# Substitutions in a helical minibinder against ribosomal protein bL27

The starting design is a 67-residue minibinder whose three helices lie against the strands and loops of bL27, a protein of the bacterial large ribosomal subunit.

Target sequence: MGRKKQGNGRDSNPKRRGVKVFDGQIVKPGNIIIRQKGTHFVPGPGTYMGSDCTIHAAREGMVVFSTTKGKKLISVVSPTTA

Starting design: DEERYRRSIRMVRKFDVPDLEYLLRRLKERIRELSKDPKYAEELRFIMRIYREIRRILEEKRRRESQ

Co-folded model of the target and the binder:
């Protein structure tokens, strides 16, 4: 069975929610942090960008936004000692 | 809202002192940025709440570790 367990999140597309993951909010791997139509935000440590420019969490941790040279960076900070 | 806050604080308690210090620096910068634009007032309130609690937790950990 090649059908990946999509979970139930696929049809609950966050476009309607105006998804805002605040600084300090916890995310899990795969969670959408921001949907964008271009690269206004770029992926930093602990995140990755999908083909639609959506930025996802690559690990569980706390989301931190920062600005570097006019670009907005999104990072996920995880505890080192778990 | 409140559930997001509680989840964040549960994670924060798992960080050691250097990680908490790093987070405080990042959040302080972010607070400074967001305070310039009143349309981010809700986000700013959430971040300030997290920042304040991280400071409290850091102080607790320092006290216990320097005991």
């Amino acid at each position: 069975m090649g059908r990946k367990k999509q979970g139930n999140g696929r049809d609950s597309n966050p476009k309607r929610r105006g998804v805002k993951v605040f600084d300090g909010q916890i995310v899990k791997p795969g969670n959408i942090i921001i949907r964008q139509k271009g690269t206004h935000f770029v992926p930093g440590p602990g995140t990755y960008m999908g083909s639609d420019c959506t930025i996802h969490a690559a690990r569980e941790g706390m989301v931190v936004f920062s600005t570097t040279k006019g670009k907005k960076l999104i990072s996920v900070v995880s505890p080192t000692t778990a | 809202d409140e559930e997001r806050y509680r989840r964040s604080i549960r994670m924060v308690r798992k960080f050691d002192v250097p990680d908490l210090e790093y987070l405080l620096r990042r959040l302080k910068e972010r607070i400074r940025e967001l305070s310039k634009d009143p349309k981010y007032a809700e986000e700013l309130r959430f971040i300030m709440r997290i920042y304040r609690e991280i400071r409290r937790i850091l102080e607790e950990k320092r006290r216990r570790e320097s005991q």

All structures and binding outcomes described here are computational estimates, and none has been measured.

In binder helix 1, Arg4, Ser8 and Met11 cover the target stretch from Phe22 to Ile26, and Phe15 in the following loop rests on target Val77, Ser78 and Pro79. Helix 2 sets Leu23 against target Met62 and Val77, while its Arg30 forms a salt bridge with target Asp23. Helix 3 lies over target Phe22, Asp23 and Gly24. All substitutions are in the binder, and each mutant is made from, and compared with, the best design so far.

## Glutamate 3 to arginine, serine 8 to alanine, aspartate 19 to glutamate

Predicted binding is essentially unchanged, and the starting design stays. Ala8 still touches target Ile26 but cannot make serine's hydrogen bond to the Gly24 backbone. The longer Glu19 keeps the hydrogen bonds to target Thr80 and adds packing there and on Pro79, while binder Ile50 meets target Gly24. Position 3 makes no lasting contact. The gains and the loss may cancel.

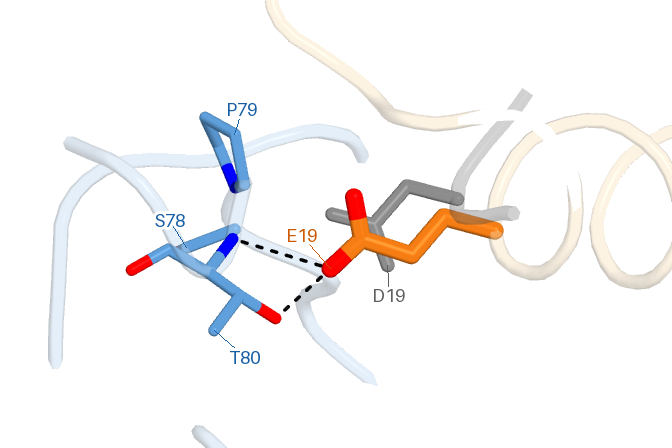
Aspartate 19 to glutamate beside target Ser78, Pro79 and Thr80, with the old side chain gray, the new one orange and target residues blue. Dashes in these pictures mark polar contacts in a single prediction; the text goes by what most predictions agree on, which may be fewer bonds.

## Arginine 7 to serine, arginine 30 to isoleucine

This mutant comes out far behind in the prediction and cannot be placed reliably on the target. Ser7 removes a positive charge near target Lys28, but Ile30 cannot reproduce arginine's salt bridge with target Asp23 and may not reach Phe65. That loss is the likelier cause, although it is not isolated.

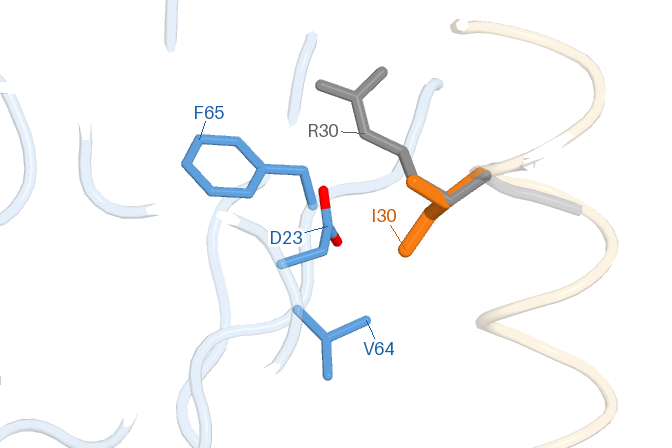
Arginine 30 to isoleucine, overlaid on the earlier pose, with target Asp23, Val64 and Phe65.

## Glutamate 43 to isoleucine, phenylalanine 46 to tyrosine, isoleucine 47 to arginine

Predicted binding is much weaker, and no dependable pose emerges. The original residues cover target Phe22, Asp23 and Gly24. An added hydroxyl and a long, charged arginine may be hard to bury in this patch.

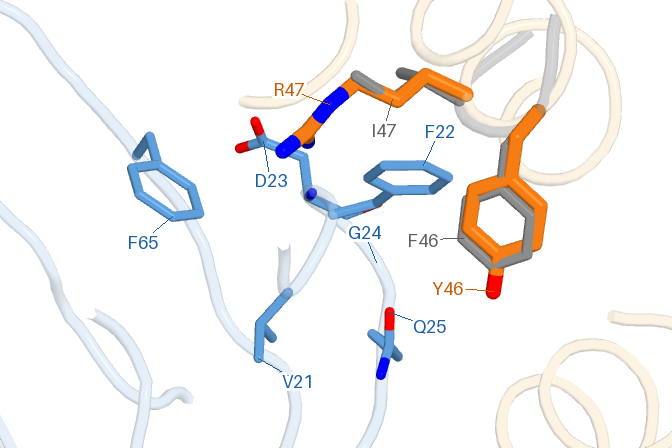
Phenylalanine 46 to tyrosine and isoleucine 47 to arginine, overlaid on the earlier pose, with target Val21 through Gln25 and Phe65.

## Lysine 14 to arginine, glutamate 43 to glutamine

The pair is predicted to stabilize the complex and is carried forward. Arg14 leans on target Pro79 as lysine does. Gln43 preserves the packing on target Phe22 while removing a negative charge beside Asp23. Relief of that repulsion plausibly explains the gain, which comes despite binder Asp19 losing a hydrogen bond to target Thr80.

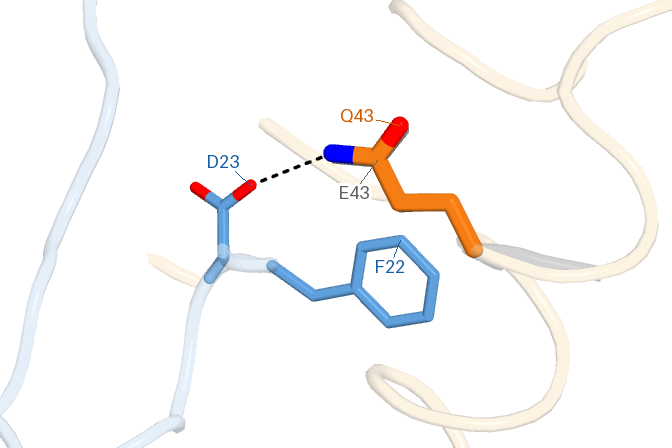
Glutamate 43 to glutamine beside target Phe22 and Asp23.

## Methionine 11 to arginine, leucine 23 to valine

These substitutions are predicted to destabilize the complex severely. Arg11 gains a salt bridge with target Glu60 but leaves Pro79, and the shorter Val23 keeps target Val77 but loses Met62. The binder shifts, and its Ser8, Arg14 and Phe46 also lose packing. A new charge pair apparently cannot make up for well-fitted nonpolar contacts.

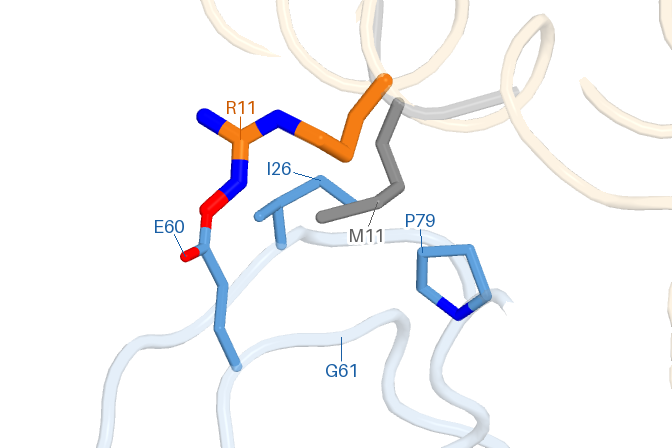
Methionine 11 to arginine among target Ile26, Glu60, Gly61 and Pro79.

## Valine 12 to tyrosine, phenylalanine 15 to methionine

The prediction puts this mutant far behind, with its placement uncertain. Val12 only grazes target Met62, so there may be little room for a tyrosine ring. Flexible methionine also lacks the flat face that Phe15 lays across target Val77, Ser78 and Pro79. Either change could be responsible.

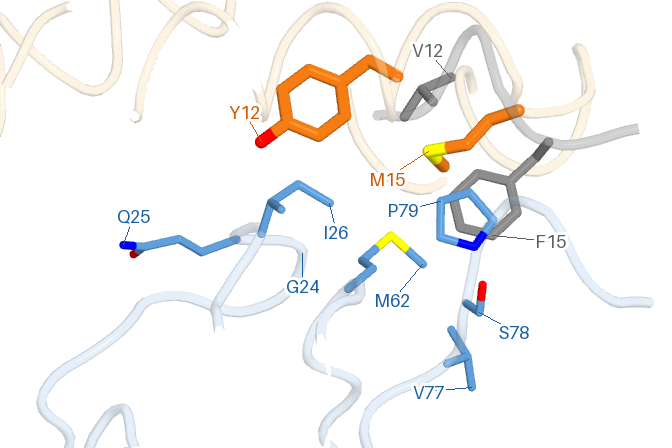
Valine 12 to tyrosine and phenylalanine 15 to methionine, with target Gly24 through Ile26, Met62 and Val77 through Pro79.

## Arginine 4 to tryptophan, serine 8 to asparagine

Predicted binding is far weaker, and the mutant has no trustworthy pose. Before the change, Arg4 hydrogen-bonds to target Gln25, and Ser8 to the backbone of target Gly24. Tryptophan may be too rigid to keep the first interaction, and asparagine too large for the close approach of the second.

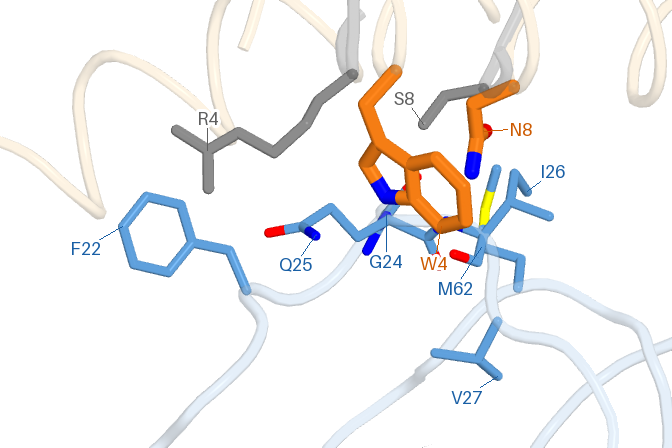
Arginine 4 to tryptophan and serine 8 to asparagine, overlaid on the earlier pose, with target Phe22, Gly24 through Val27 and Met62.

## Aspartate 19 to glutamate, arginine 26 to lysine

This mutant comes out ahead in the prediction and becomes the best design so far. Where Asp19 now only brushes the target, Glu19 packs against Pro79 and hydrogen-bonds to the backbone and side chain of Thr80. Lys26 retains the contact with target Val64. Elsewhere, binder Met11 gains target Gly61, and binder Tyr22 loses target Val77. Glutamate's extra reach is a reasonable explanation, although the same substitution brings no net gain alongside different changes in the first mutant.

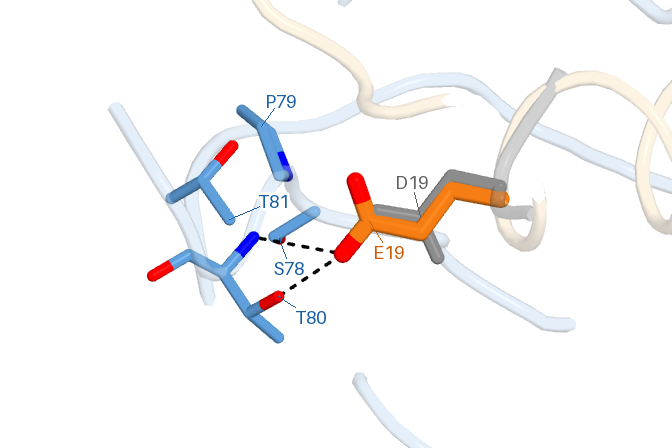
Aspartate 19 to glutamate beside target Ser78, Pro79, Thr80 and Thr81.

## Arginine 7 to isoleucine, arginine 14 to glutamine, arginine 30 to methionine

Together these are predicted to destabilize the complex greatly, leaving its arrangement unresolved. The replaced arginines contact target Ile26, Pro79, Thr81, Asp23 and Phe65. Methionine approaches the length of Arg30 but has no charge to pair with target Asp23, which again suggests that the salt bridge matters.

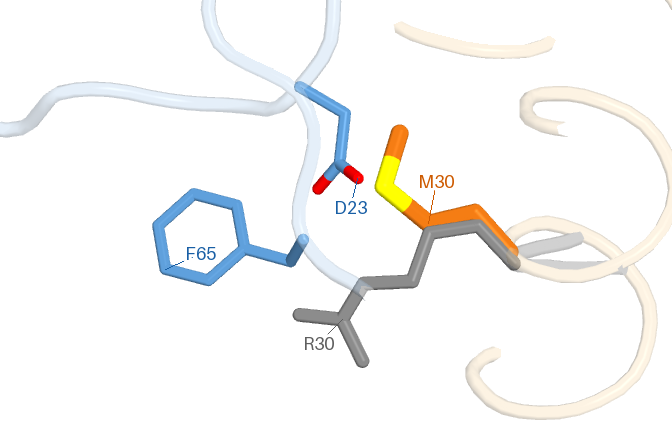
Arginine 30 to methionine, overlaid on the earlier pose, with target Asp23 and Phe65.

## Arginine 30 to tyrosine, glutamine 43 to methionine

Binding is predicted to be much weaker, with no reliable placement. In the best design so far, target Asp23 receives both the salt bridge from Arg30 and a hydrogen bond from Gln43. Replacing both probably leaves its carboxylate covered but poorly compensated.

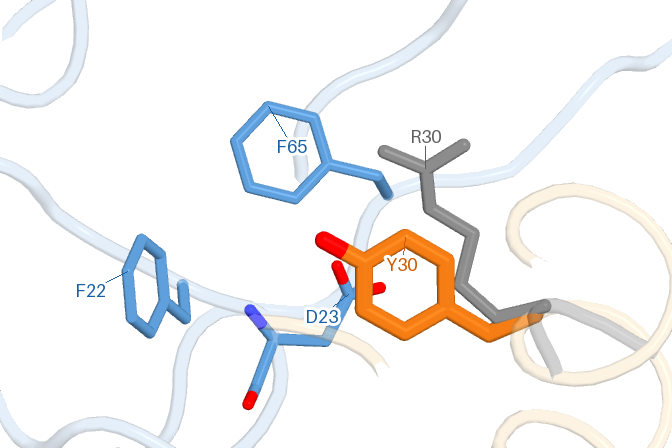
Arginine 30 to tyrosine, overlaid on the earlier pose, with target Phe22, Asp23 and Phe65.

## Glutamate 29 to proline

Predicted binding is stronger, and the substitution is kept. Neither residue touches the target consistently, so the contacts do not explain the result. Proline usually disturbs a helix and might adjust helix 2 next to binder Arg30, but this is conjecture.

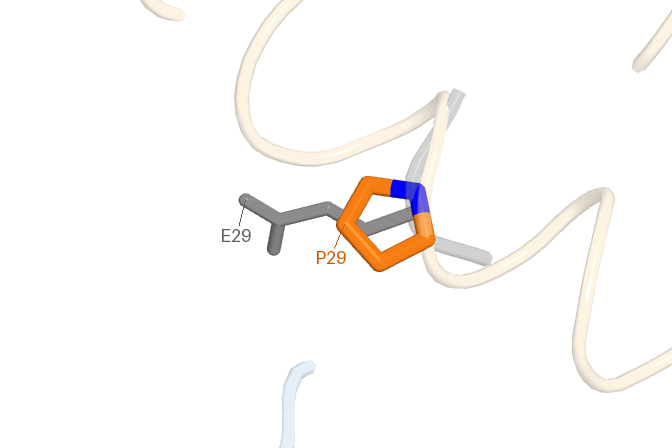
Glutamate 29 to proline, with no target residue near enough to draw.

## Leucine 20 to threonine

This mutant falls far behind in the prediction. Position 20 has no stable target contact before or after, so the cause may lie within the binder. Threonine is smaller, more polar and less suited to a helix than leucine, and could loosen the fold.

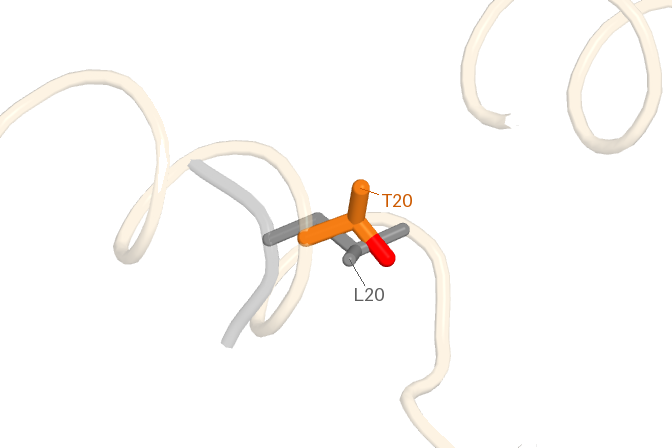
Leucine 20 to threonine, with no target residue in drawing range.

## Glutamate 19 to alanine, lysine 26 to glutamate, leucine 27 to valine

Predicted binding is weaker. Ala19 gives up the packing and hydrogen bonds at target Pro79 and Thr80, plausibly the main cost. Glu26 still lies against target Val64 despite its reversed charge, Val27 loses a marginal contact with target Asp23, and binder Ile50 gains packing on target Gly24.

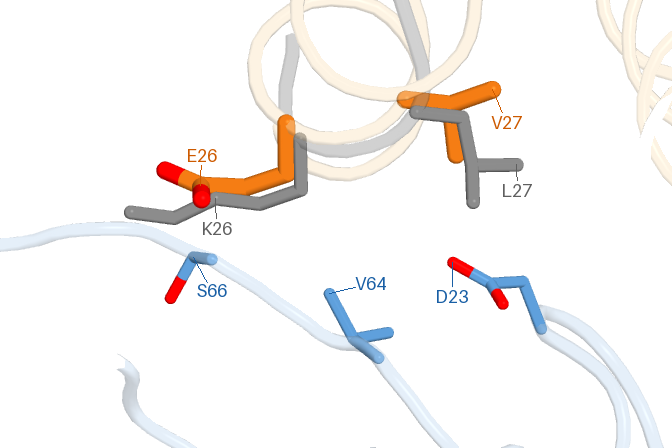
Lysine 26 to glutamate and leucine 27 to valine, with target Asp23, Val64 and Ser66.

## Serine 8 to tryptophan, phenylalanine 15 to valine

A large destabilization is predicted, and the binder finds no convincing pose. Tryptophan probably cannot fit where Ser8 meets target Gly24 and Ile26, while valine is likely too short to span target Val77 through Pro79 as Phe15 does.

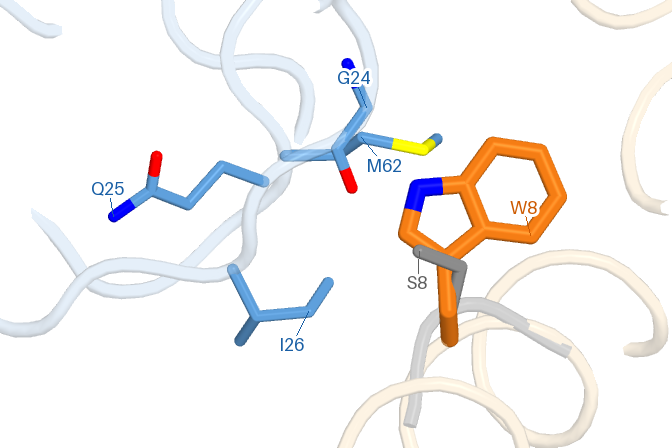
Serine 8 to tryptophan, with target Gly24, Gln25, Ile26 and Met62.

## Lysine 39 to glutamate, isoleucine 47 to leucine, isoleucine 50 to valine

This mutant moves ahead in the prediction, and all three substitutions are carried forward. Lys39 has no regular partner on the target, whereas Glu39 forms a salt bridge with target Arg10. Leu47 maintains the packing on target Asp23, and Val50 lightly contacts target Gly24 and Met62. The new charge pair is the most evident explanation, although subtler repacking may contribute.

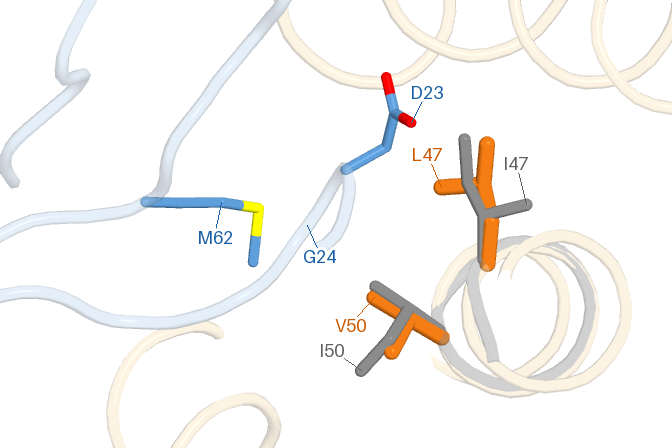
Isoleucine 47 to leucine and isoleucine 50 to valine, with the old binder overlaid on the new pose beside target Asp23, Gly24 and Met62.

## Serine 8 to alanine, aspartate 16 to asparagine

The prediction is about level, and neither substitution is kept. Ala8 again loses the hydrogen bond to target Gly24 while staying against Ile26, and either residue at position 16 only skims target Thr80. Small size seems to matter more at position 8 than the hydroxyl.

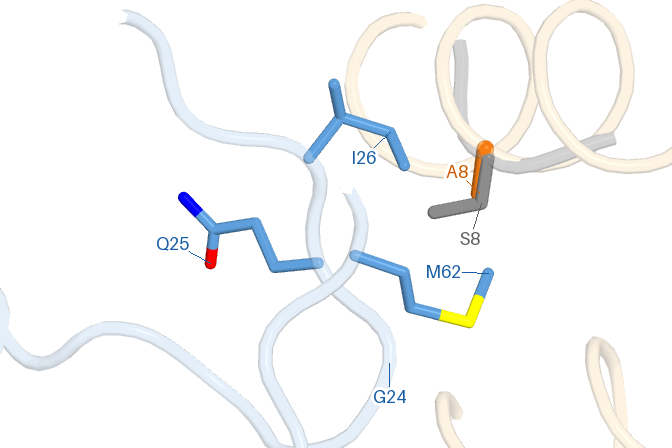
Serine 8 to alanine, with target Gly24, Gln25, Ile26 and Met62.

## Leucine 27 to glutamine

Predicted binding hardly changes, so leucine stays. Faint contacts with target Met62 and Val64 give way to equally faint ones with Gly24 and Met62, suggesting that this position contributes little directly.

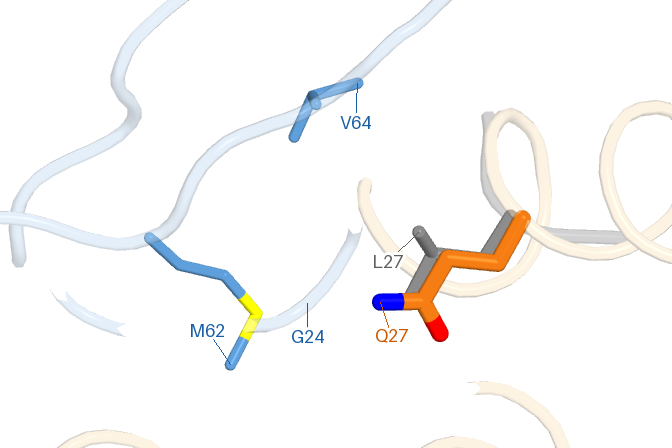
Leucine 27 to glutamine near target Gly24, Met62 and Val64.

## Glutamate 59 to alanine

This substitution is predicted to be roughly neutral and is not retained. Neither side chain engages the target from this part of helix 3, consistent with the lack of effect.

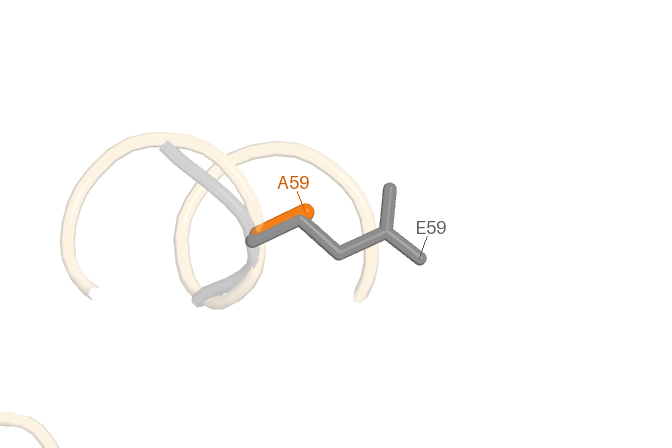
Glutamate 59 to alanine, with no target residue close enough to show.

## The final design and what bL27 wants from a binder

The best design overall carries Arg14, Glu19, Lys26, Pro29, Glu39, Gln43, Leu47 and Val50 in place of the starting residues. Its predicted binding is far stronger than that of the starting design, and its interface is modelled with confidence.

Final design: DEERYRRSIRMVRRFDVPELEYLLRKLKPRIRELSKDPEYAEQLRFLMRVYREIRRILEEKRRRESQ

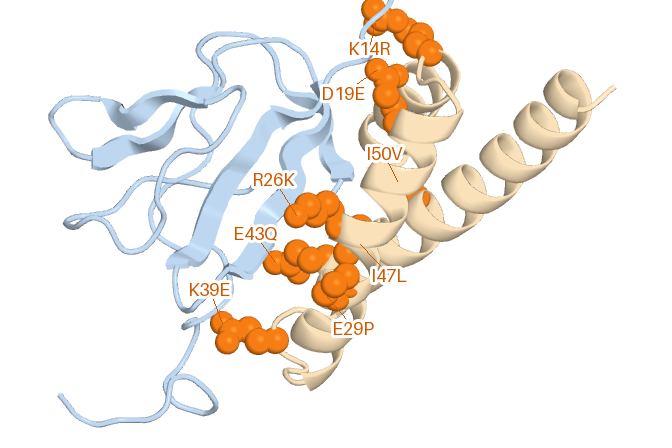
The final complex, with the target pale blue, the binder pale orange and side chains that differ from the start as orange spheres.

The predictions favor a nonpolar center, with binder Met11, Phe15 and Leu23 covering target Ile26, Met62, Val77 and Pro79, and binder Phe46 and Leu47 covering target Phe22 through Gln25. Position 8 suits a small residue, serine or alanine, near target Gly24.

Around this center they favor matched polar groups. Binder Arg30 pairs with target Asp23 and, in the final design, also hydrogen-bonds to target Ser12 and Asn13. Neutral Gln43 avoids repelling target Asp23, Glu19 reaches target Thr80, and Glu39 pairs with target Arg10. These preferences are largely inferred from substitutions made in combination.

The predictions disfavor mutants that remove the charge at binder position 30, add bulk at 8, or trade nonpolar packing for shorter or charged side chains. Residues without steady target contacts also count, since single substitutions favor leucine over threonine at 20 and proline over glutamate at 29.